Interviewer: The target is eukaryotic 40S ribosomal protein S24: MNDTVTVRTRKFMTNRLLQRKQMIVDVLHPGKATVPKTEIREKLAKMYKTTPDVVFVFGFKTQFGGGKTTGFGMIYDSLDYAKKNEPKYRLQRVCHSLMLIVLHD

The starting nanobody, numbered sequentially along its chain, is: EVQLVESGGGLVQPGGSLTLSCAASGSIGILIYEAWYRQAPGKKRELVAGIDILGEIGYMDSVKGRFTISRDNAKNSVYLQMNSLRAEDTAVYYCAAQYFEDDGFVQYWGQGTLVTVSS

Co-folded model of the target and the binder:
Amino acid sequence: MNDTVTVRTRKFMTNRLLQRKQMIVDVLHPGKATVPKTEIREKLAKMYKTTPDVVFVFGFKTQFGGGKTTGFGMIYDSLDYAKKNEPKYRLQRVCHSLMLIVLHD
Amino acid sequence: EVQLVESGGGLVQPGGSLTLSCAASGSIGILIYEAWYRQAPGKKRELVAGIDILGEIGYMDSVKGRFTISRDNAKNSVYLQMNSLRAEDTAVYYCAAQYFEDDGFVQYWGQGTLVTVSS
Repeated sequence: MNDTVTVRTRKFMTNRLLQRKQMIVDVLHPGKATVPKTEIREKLAKMYKTTPDVVFVFGFKTQFGGGKTTGFGMIYDSLDYAKKNEPKYRLQRVCHSLMLIVLHD
Repeated sequence: EVQLVESGGGLVQPGGSLTLSCAASGSIGILIYEAWYRQAPGKKRELVAGIDILGEIGYMDSVKGRFTISRDNAKNSVYLQMNSLRAEDTAVYYCAAQYFEDDGFVQYWGQGTLVTVSS
């Protein structure tokens, strides 16, 4: 089965104080329902040669007309840094996937 | 539209302390990053401290250990506690907040609050 979901990024920025990157994430999914965050994180991790554990995505909204969804992405330099500086309950509220990483690592 | 109002600046002696506050009003998109910048006369504006949506915090090297950034989500406010102040910390301090809205980033700036460290 061909994969018709494409993930692209734009407005890439590096935040050296936080040791992370941020970008706008475009998901092109013509004729398909909303793409799961786990799939988006995996595609981004592959694109930037890292693991999904340090990739965080949120705020996705489908554009007028469907088929394109845009959201916000962050990629941290290291998972240990992210865990050190975030209270557990805040991570749970912001990102479901991050909650799993924090609780079971 | 978001408005940022800084307060807490003033004149203080070397070794003293000040707490800067930045209260945000209005809301658009998702708040993703808040920071304090400063600009001394004749110098470029520099990033002093930042805190993001996941609570990750960073400081410039010269203030690490002396300055603390924190956020009160209930009051929609960010703070900069400045301890052990030095003459070199004299500057106008600016609060900045970055939001993700629709398909872009939007950054708002406060008016600035003057901090003078002088004997």

Designer: None of these binders has been made or assayed, so all structures and binding effects are predictions.

Interviewer: What does D52M+L54V do in the binder's CDR2?

Designer: Predicted binding is greatly reduced. In the starting binder, D52 forms a salt bridge with target R20 and a hydrogen bond to target Y76, while L54 lies against target F56, M74, Y76 and L91. Methionine removes the charge and valine shortens the hydrophobic reach. The variant cannot be placed reliably, and the two effects cannot be separated here.

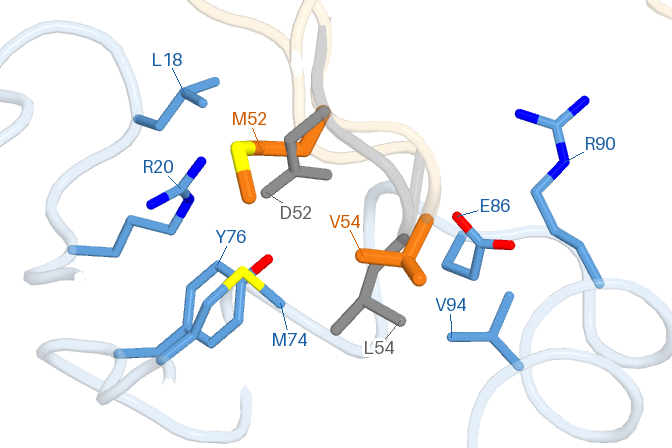
D52M+L54V overlaid on the earlier pose near target L18, R20, M74 and Y76, with old side chains gray, new ones orange and target residues blue. Throughout, dashed lines are the polar contacts of just the one model drawn; only those that persist from model to model count as bonds in the text.

Interviewer: What about D103F, in CDR3?

Designer: Predicted binding is about the same. The aspartate's salt bridge and backbone hydrogen bond to target R10 give way to packing against target K61 and Q63, with target T70 contacted either way. The gains may offset the losses, and the starting design stays.

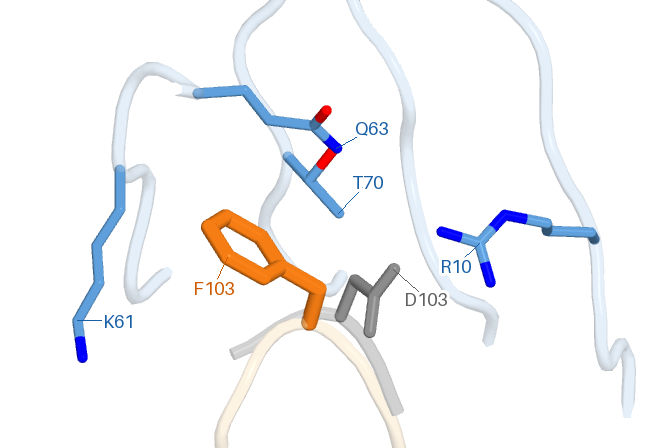
D103F beside target R10, K61, Q63 and T70.

Interviewer: And E56V, in CDR2?

Designer: This variant is predicted to bind more tightly and becomes the best design so far. Valine gives up glutamate's hydrogen bond to target N85, keeps its contact with target Y76 and Y81, and adds target A82. A compact nonpolar side chain probably suits this aromatic patch better than a charge. Binder I30 also gains contact with target F72, and binder L54 with target F58.

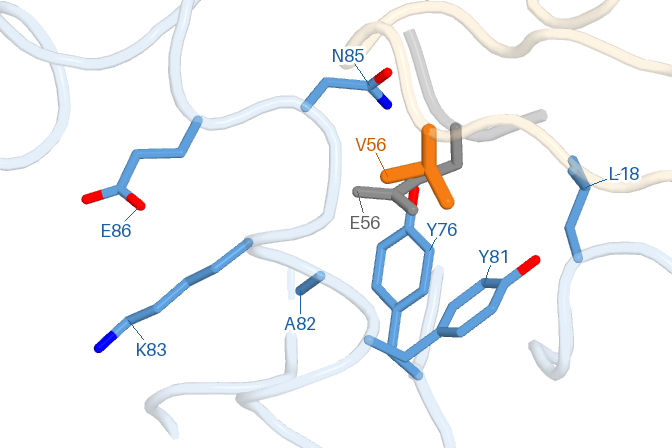
E56V among target Y76, Y81, A82 and N85.

Interviewer: With V56 in place, how does Y33E fare in CDR1?

Designer: It leaves predicted binding essentially unchanged and is not kept. Like tyrosine, glutamate hydrogen-bonds to target N15 and touches target L18, and it adds a salt bridge to target R20. The cost of taking a charge out of water may cancel that gain.

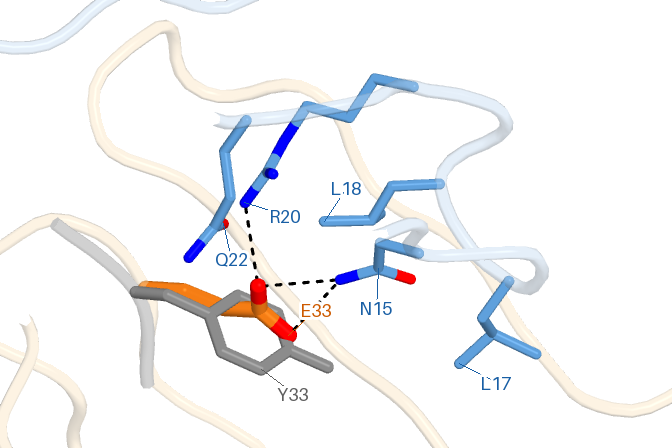
Y33E near target N15, L18 and R20.

Interviewer: What happens with F100L, in CDR3?

Designer: Predicted binding drops sharply. Phenylalanine rests on target G71 and F72, whereas leucine reaches only F72. The binder shifts, separating its I30 from target F72 and its L54 from target F58, and breaking its D103 backbone hydrogen bond to target R10. The flat ring may help seat the whole binder.

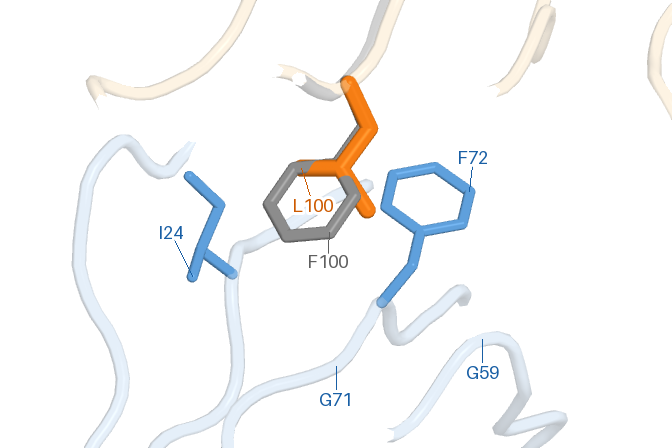
F100L with target I24, G59, G71 and F72.

Interviewer: Does I32V, in CDR1, make a difference?

Designer: Hardly any to predicted binding, so I32 stays. Valine is a carbon smaller but still meets target F72, suggesting that the extra carbon contributes little.

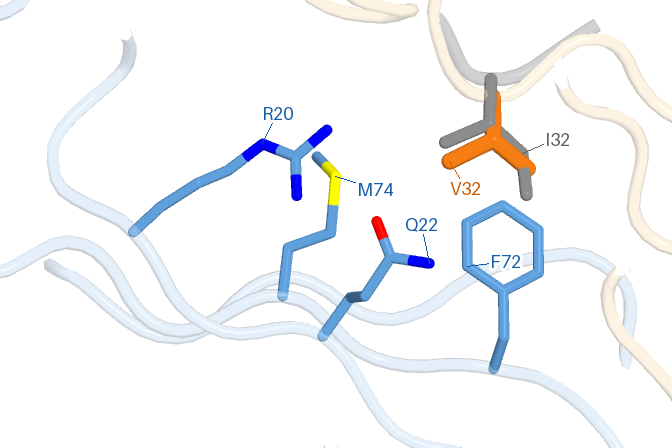
I32V near target R20, Q22, F72 and M74.

Interviewer: How about F100W?

Designer: The variant is predicted to bind more weakly. Tryptophan still covers target G71 and F72, adds target I24 and T70, and hydrogen-bonds to the backbone of target G59. Yet binder I30, L54 and D103 lose the same contacts as with leucine. The larger ring seems to gain locally at the expense of the fit elsewhere.

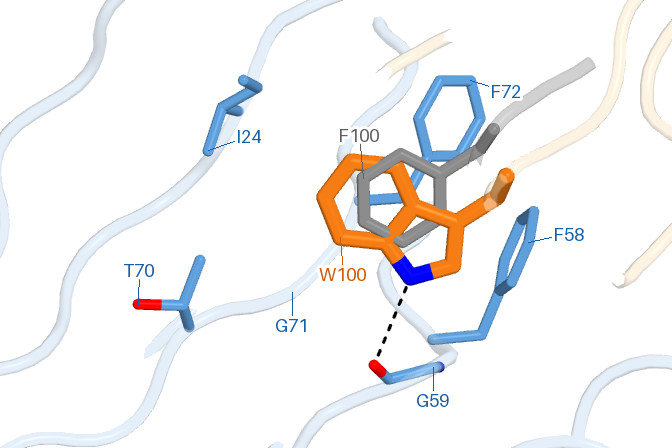
F100W among target I24, G59, T70, G71 and F72.

Interviewer: And Y59S, in CDR2?

Designer: Predicted binding holds steady, and the mutation is not kept. Either side chain only grazes target L17, so the ring probably offers little. Binder Y33 loses its hydrogen bond to target N15 without evident cost.

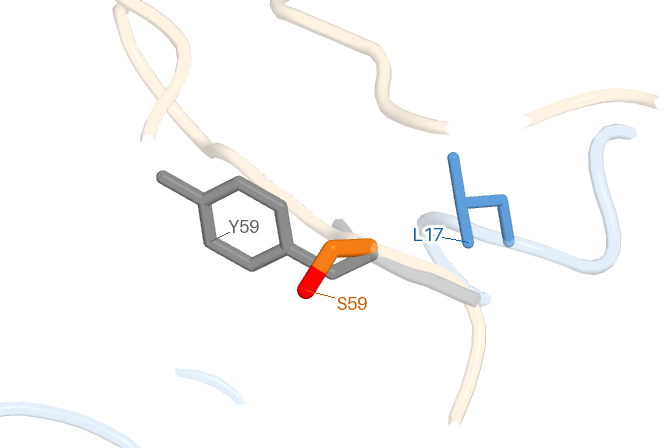
Y59S beside target L17, with the old binder overlaid on the new pose.

Interviewer: What does F100H do?

Designer: Much weaker binding is predicted. Histidine retains the contacts with target G71 and F72, and although binder I30 parts from F72, the contacts alone do not explain so large a drop. A smaller, more polar ring may be a poor match for this hydrophobic surface.

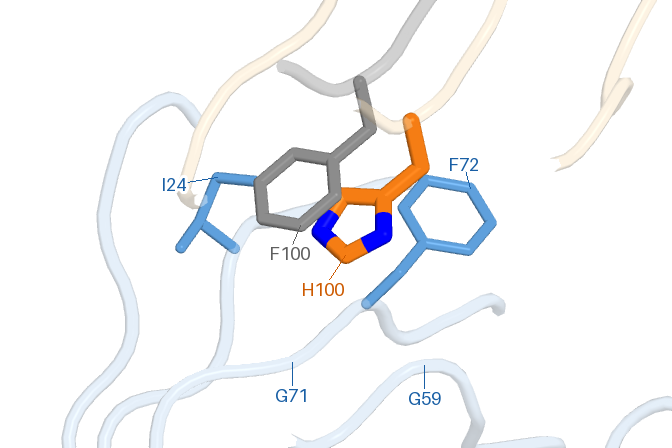
F100H near target I24, G59, G71 and F72.

Interviewer: What is the effect of D52G?

Designer: Predicted binding is severely reduced, and no dependable bound arrangement emerges. Glycine has no side chain to pair with target R20, hydrogen-bond to target Y76 or lean on target L18, and it may also loosen the loop. This single mutation points to binder D52 as an anchor, consistent with D52M+L54V.

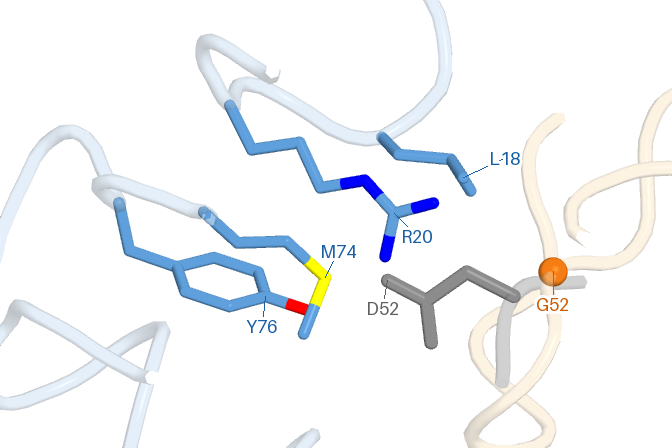
D52G with target L18, R20, M74 and Y76.

Interviewer: How does Y33E+G50M compare?

Designer: Predicted binding is improved, making this the best design so far. Binder E33 keeps the hydrogen bond to target N15 and forms a salt bridge with target R20. In CDR2, M50 packs against target L18, which glycine hardly reaches, and so may take over the packing that tyrosine supplied. Elsewhere, binder V56 gains contact with target N85, while binder D103 loses its backbone hydrogen bond to target R10.

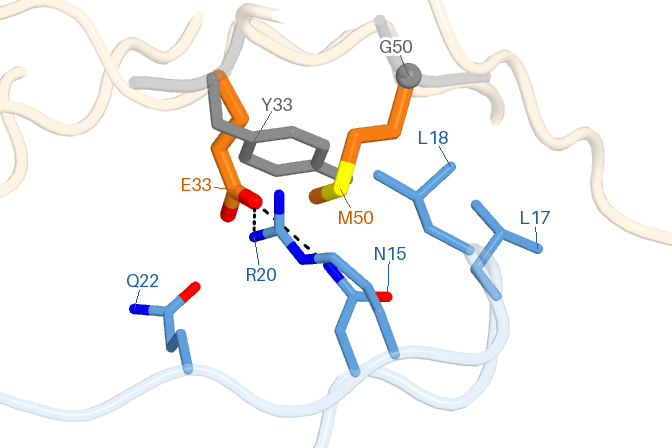
Y33E+G50M near target N15, L17, L18 and R20.

Interviewer: Building on that, what about F100Y+F105W in CDR3?

Designer: There is no real change in predicted binding, so both phenylalanines stay. Binder Y100 keeps target I24, G71 and F72 and adds G59. Binder W105 keeps target M13, Q22, M23, I24 and F72 and adds K11. Smaller contacts come and go elsewhere. Preserved aromatic packing may explain the tolerance, though neither mutation is seen alone.

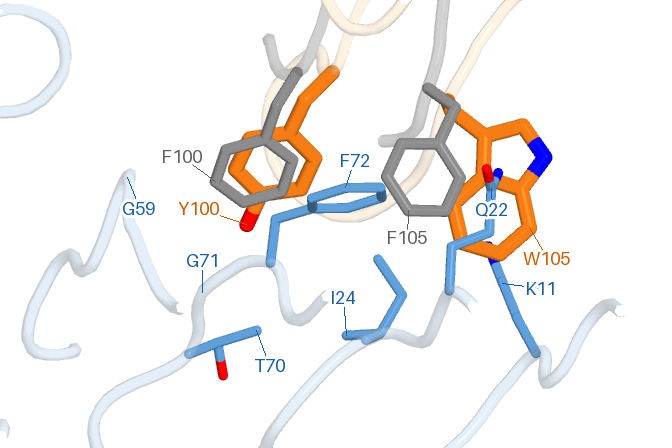
F100Y+F105W among target K11, Q22, I24, G59, G71 and F72.

Interviewer: And I32V on this background?

Designer: Predicted binding is again unchanged, and I32 remains. Both side chains touch target F72, which appears to accept either branched hydrophobic residue.

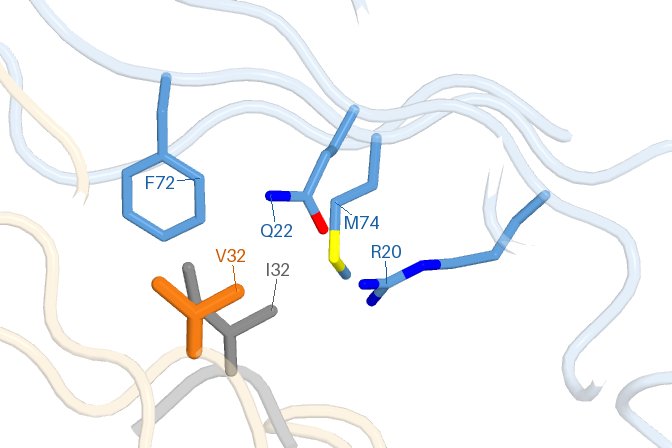
I32V beside target R20, Q22, F72 and M74.

Interviewer: What if E33Y restores the tyrosine while M50 stays?

Designer: That reduces predicted binding, so E33 is retained. The hydrogen bond to target N15 and the salt bridge to target R20 disappear, and tyrosine only brushes target R20 and Q22. Binder M50 now touches target N15 and L17, perhaps occupying room the ring would need. Since Y33E is neutral with G50, glutamate's advantage appears to depend on methionine.

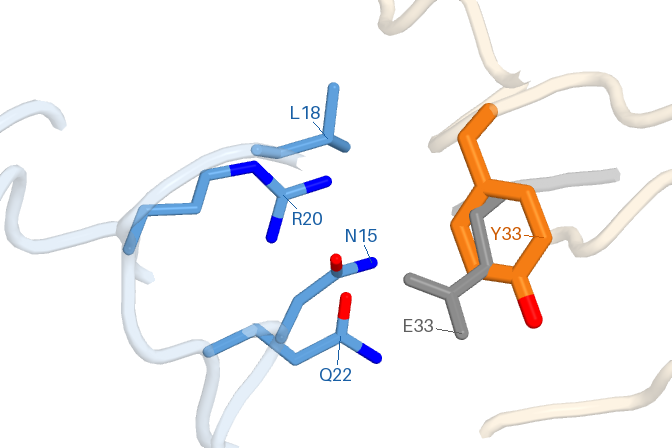
E33Y with target N15, L18, R20 and Q22.

Interviewer: How does D103G fare?

Designer: It is predicted to bind about as tightly and is not carried forward. In this design, aspartate and glycine alike make only glancing contact with target R10, I24 and T70. Binder V56 loses contact with target N85. Together with D103F, this suggests that the side chain at 103 matters little.

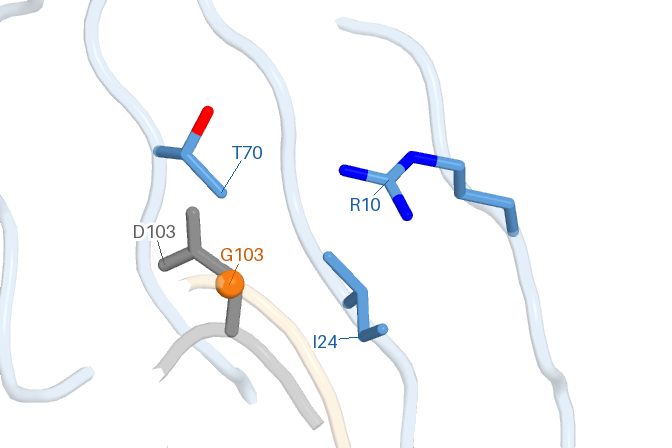
D103G near target R10, I24 and T70.

Interviewer: And G104D, next door?

Designer: Tighter binding is predicted, and this becomes the best design so far. Glycine scarcely touches target I24, whereas aspartate forms a salt bridge with target K11. The other contacts persist, so the new charge pair is the likely reason.

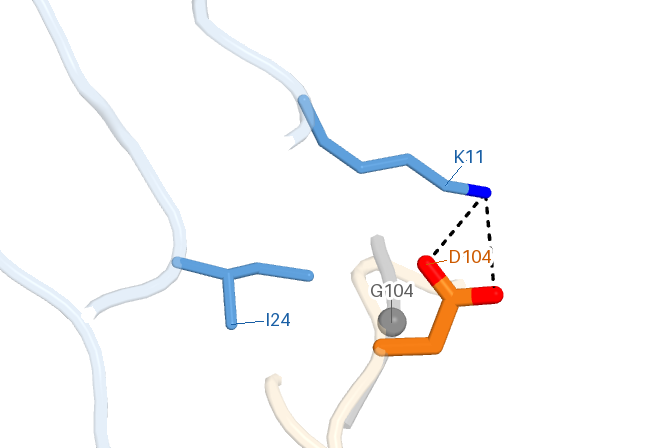
G104D beside target K11 and I24.

Interviewer: What comes of E33A+L54F?

Designer: Predicted binding falls steeply. Alanine cannot supply the hydrogen bond to target N15 or the salt bridge to target R20. Binder F54 keeps target F56, M74 and Y76 but loses target F58, which binder I30 picks up. Lost polar bonds, an awkwardly bulky ring or both could be responsible, and the pair is not kept.

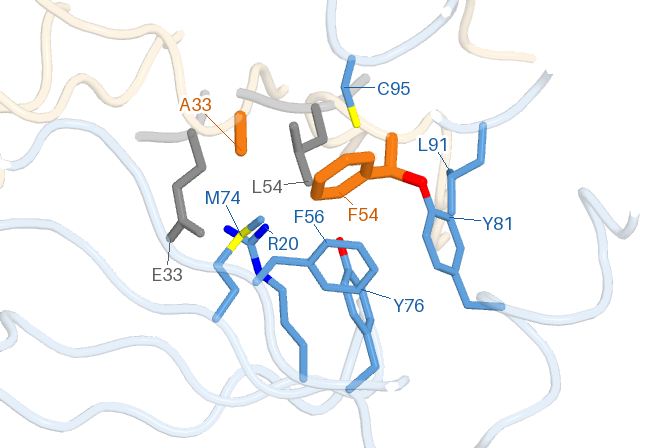
E33A+L54F among target R20, F56, M74 and Y76.

Interviewer: Which design ranks highest overall?

Designer: The one carrying Y33E+G50M+E56V+G104D, which has a confidently modelled interface and is predicted to bind far more tightly than the start: EVQLVESGGGLVQPGGSLTLSCAASGSIGILIEEAWYRQAPGKKRELVAMIDILGVIGYMDSVKGRFTISRDNAKNSVYLQMNSLRAEDTAVYYCAAQYFEDDDFVQYWGQGTLVTVSS

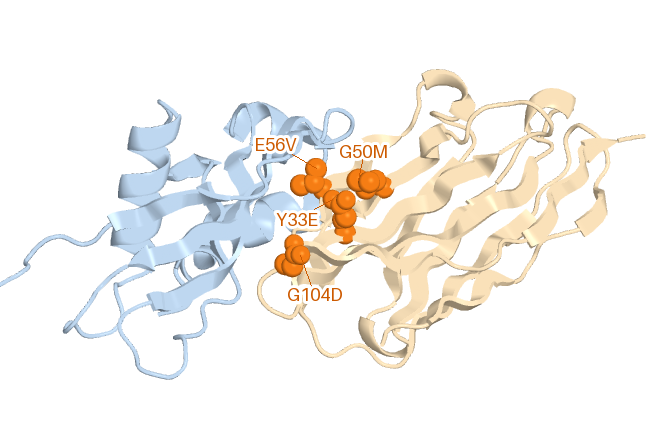
The whole final complex, with the target pale blue, the binder pale orange and the side chains of Y33E+G50M+E56V+G104D as orange spheres.

Interviewer: What does this target want from a binder?

Designer: The predictions favor hydrophobic packing on the target's strands, with acidic side chains placed to meet its basic ones. Binder D52 and E33 pair with target R20, and binder D104 with target K11. E33 is favored in company with M50, which covers target L18. Binder F100 and F105 lay aromatic rings over target I24 and F72, binder I53 and L54 cover target F58 and M74, and valine is preferred to glutamate at binder position 56, beside target Y76.

The predictions argue against removing D52, replacing F100 with leucine, histidine or tryptophan, restoring Y33 alongside M50, or introducing E33A+L54F. Binder positions 32, 59 and 103 tolerate the substitutions considered here.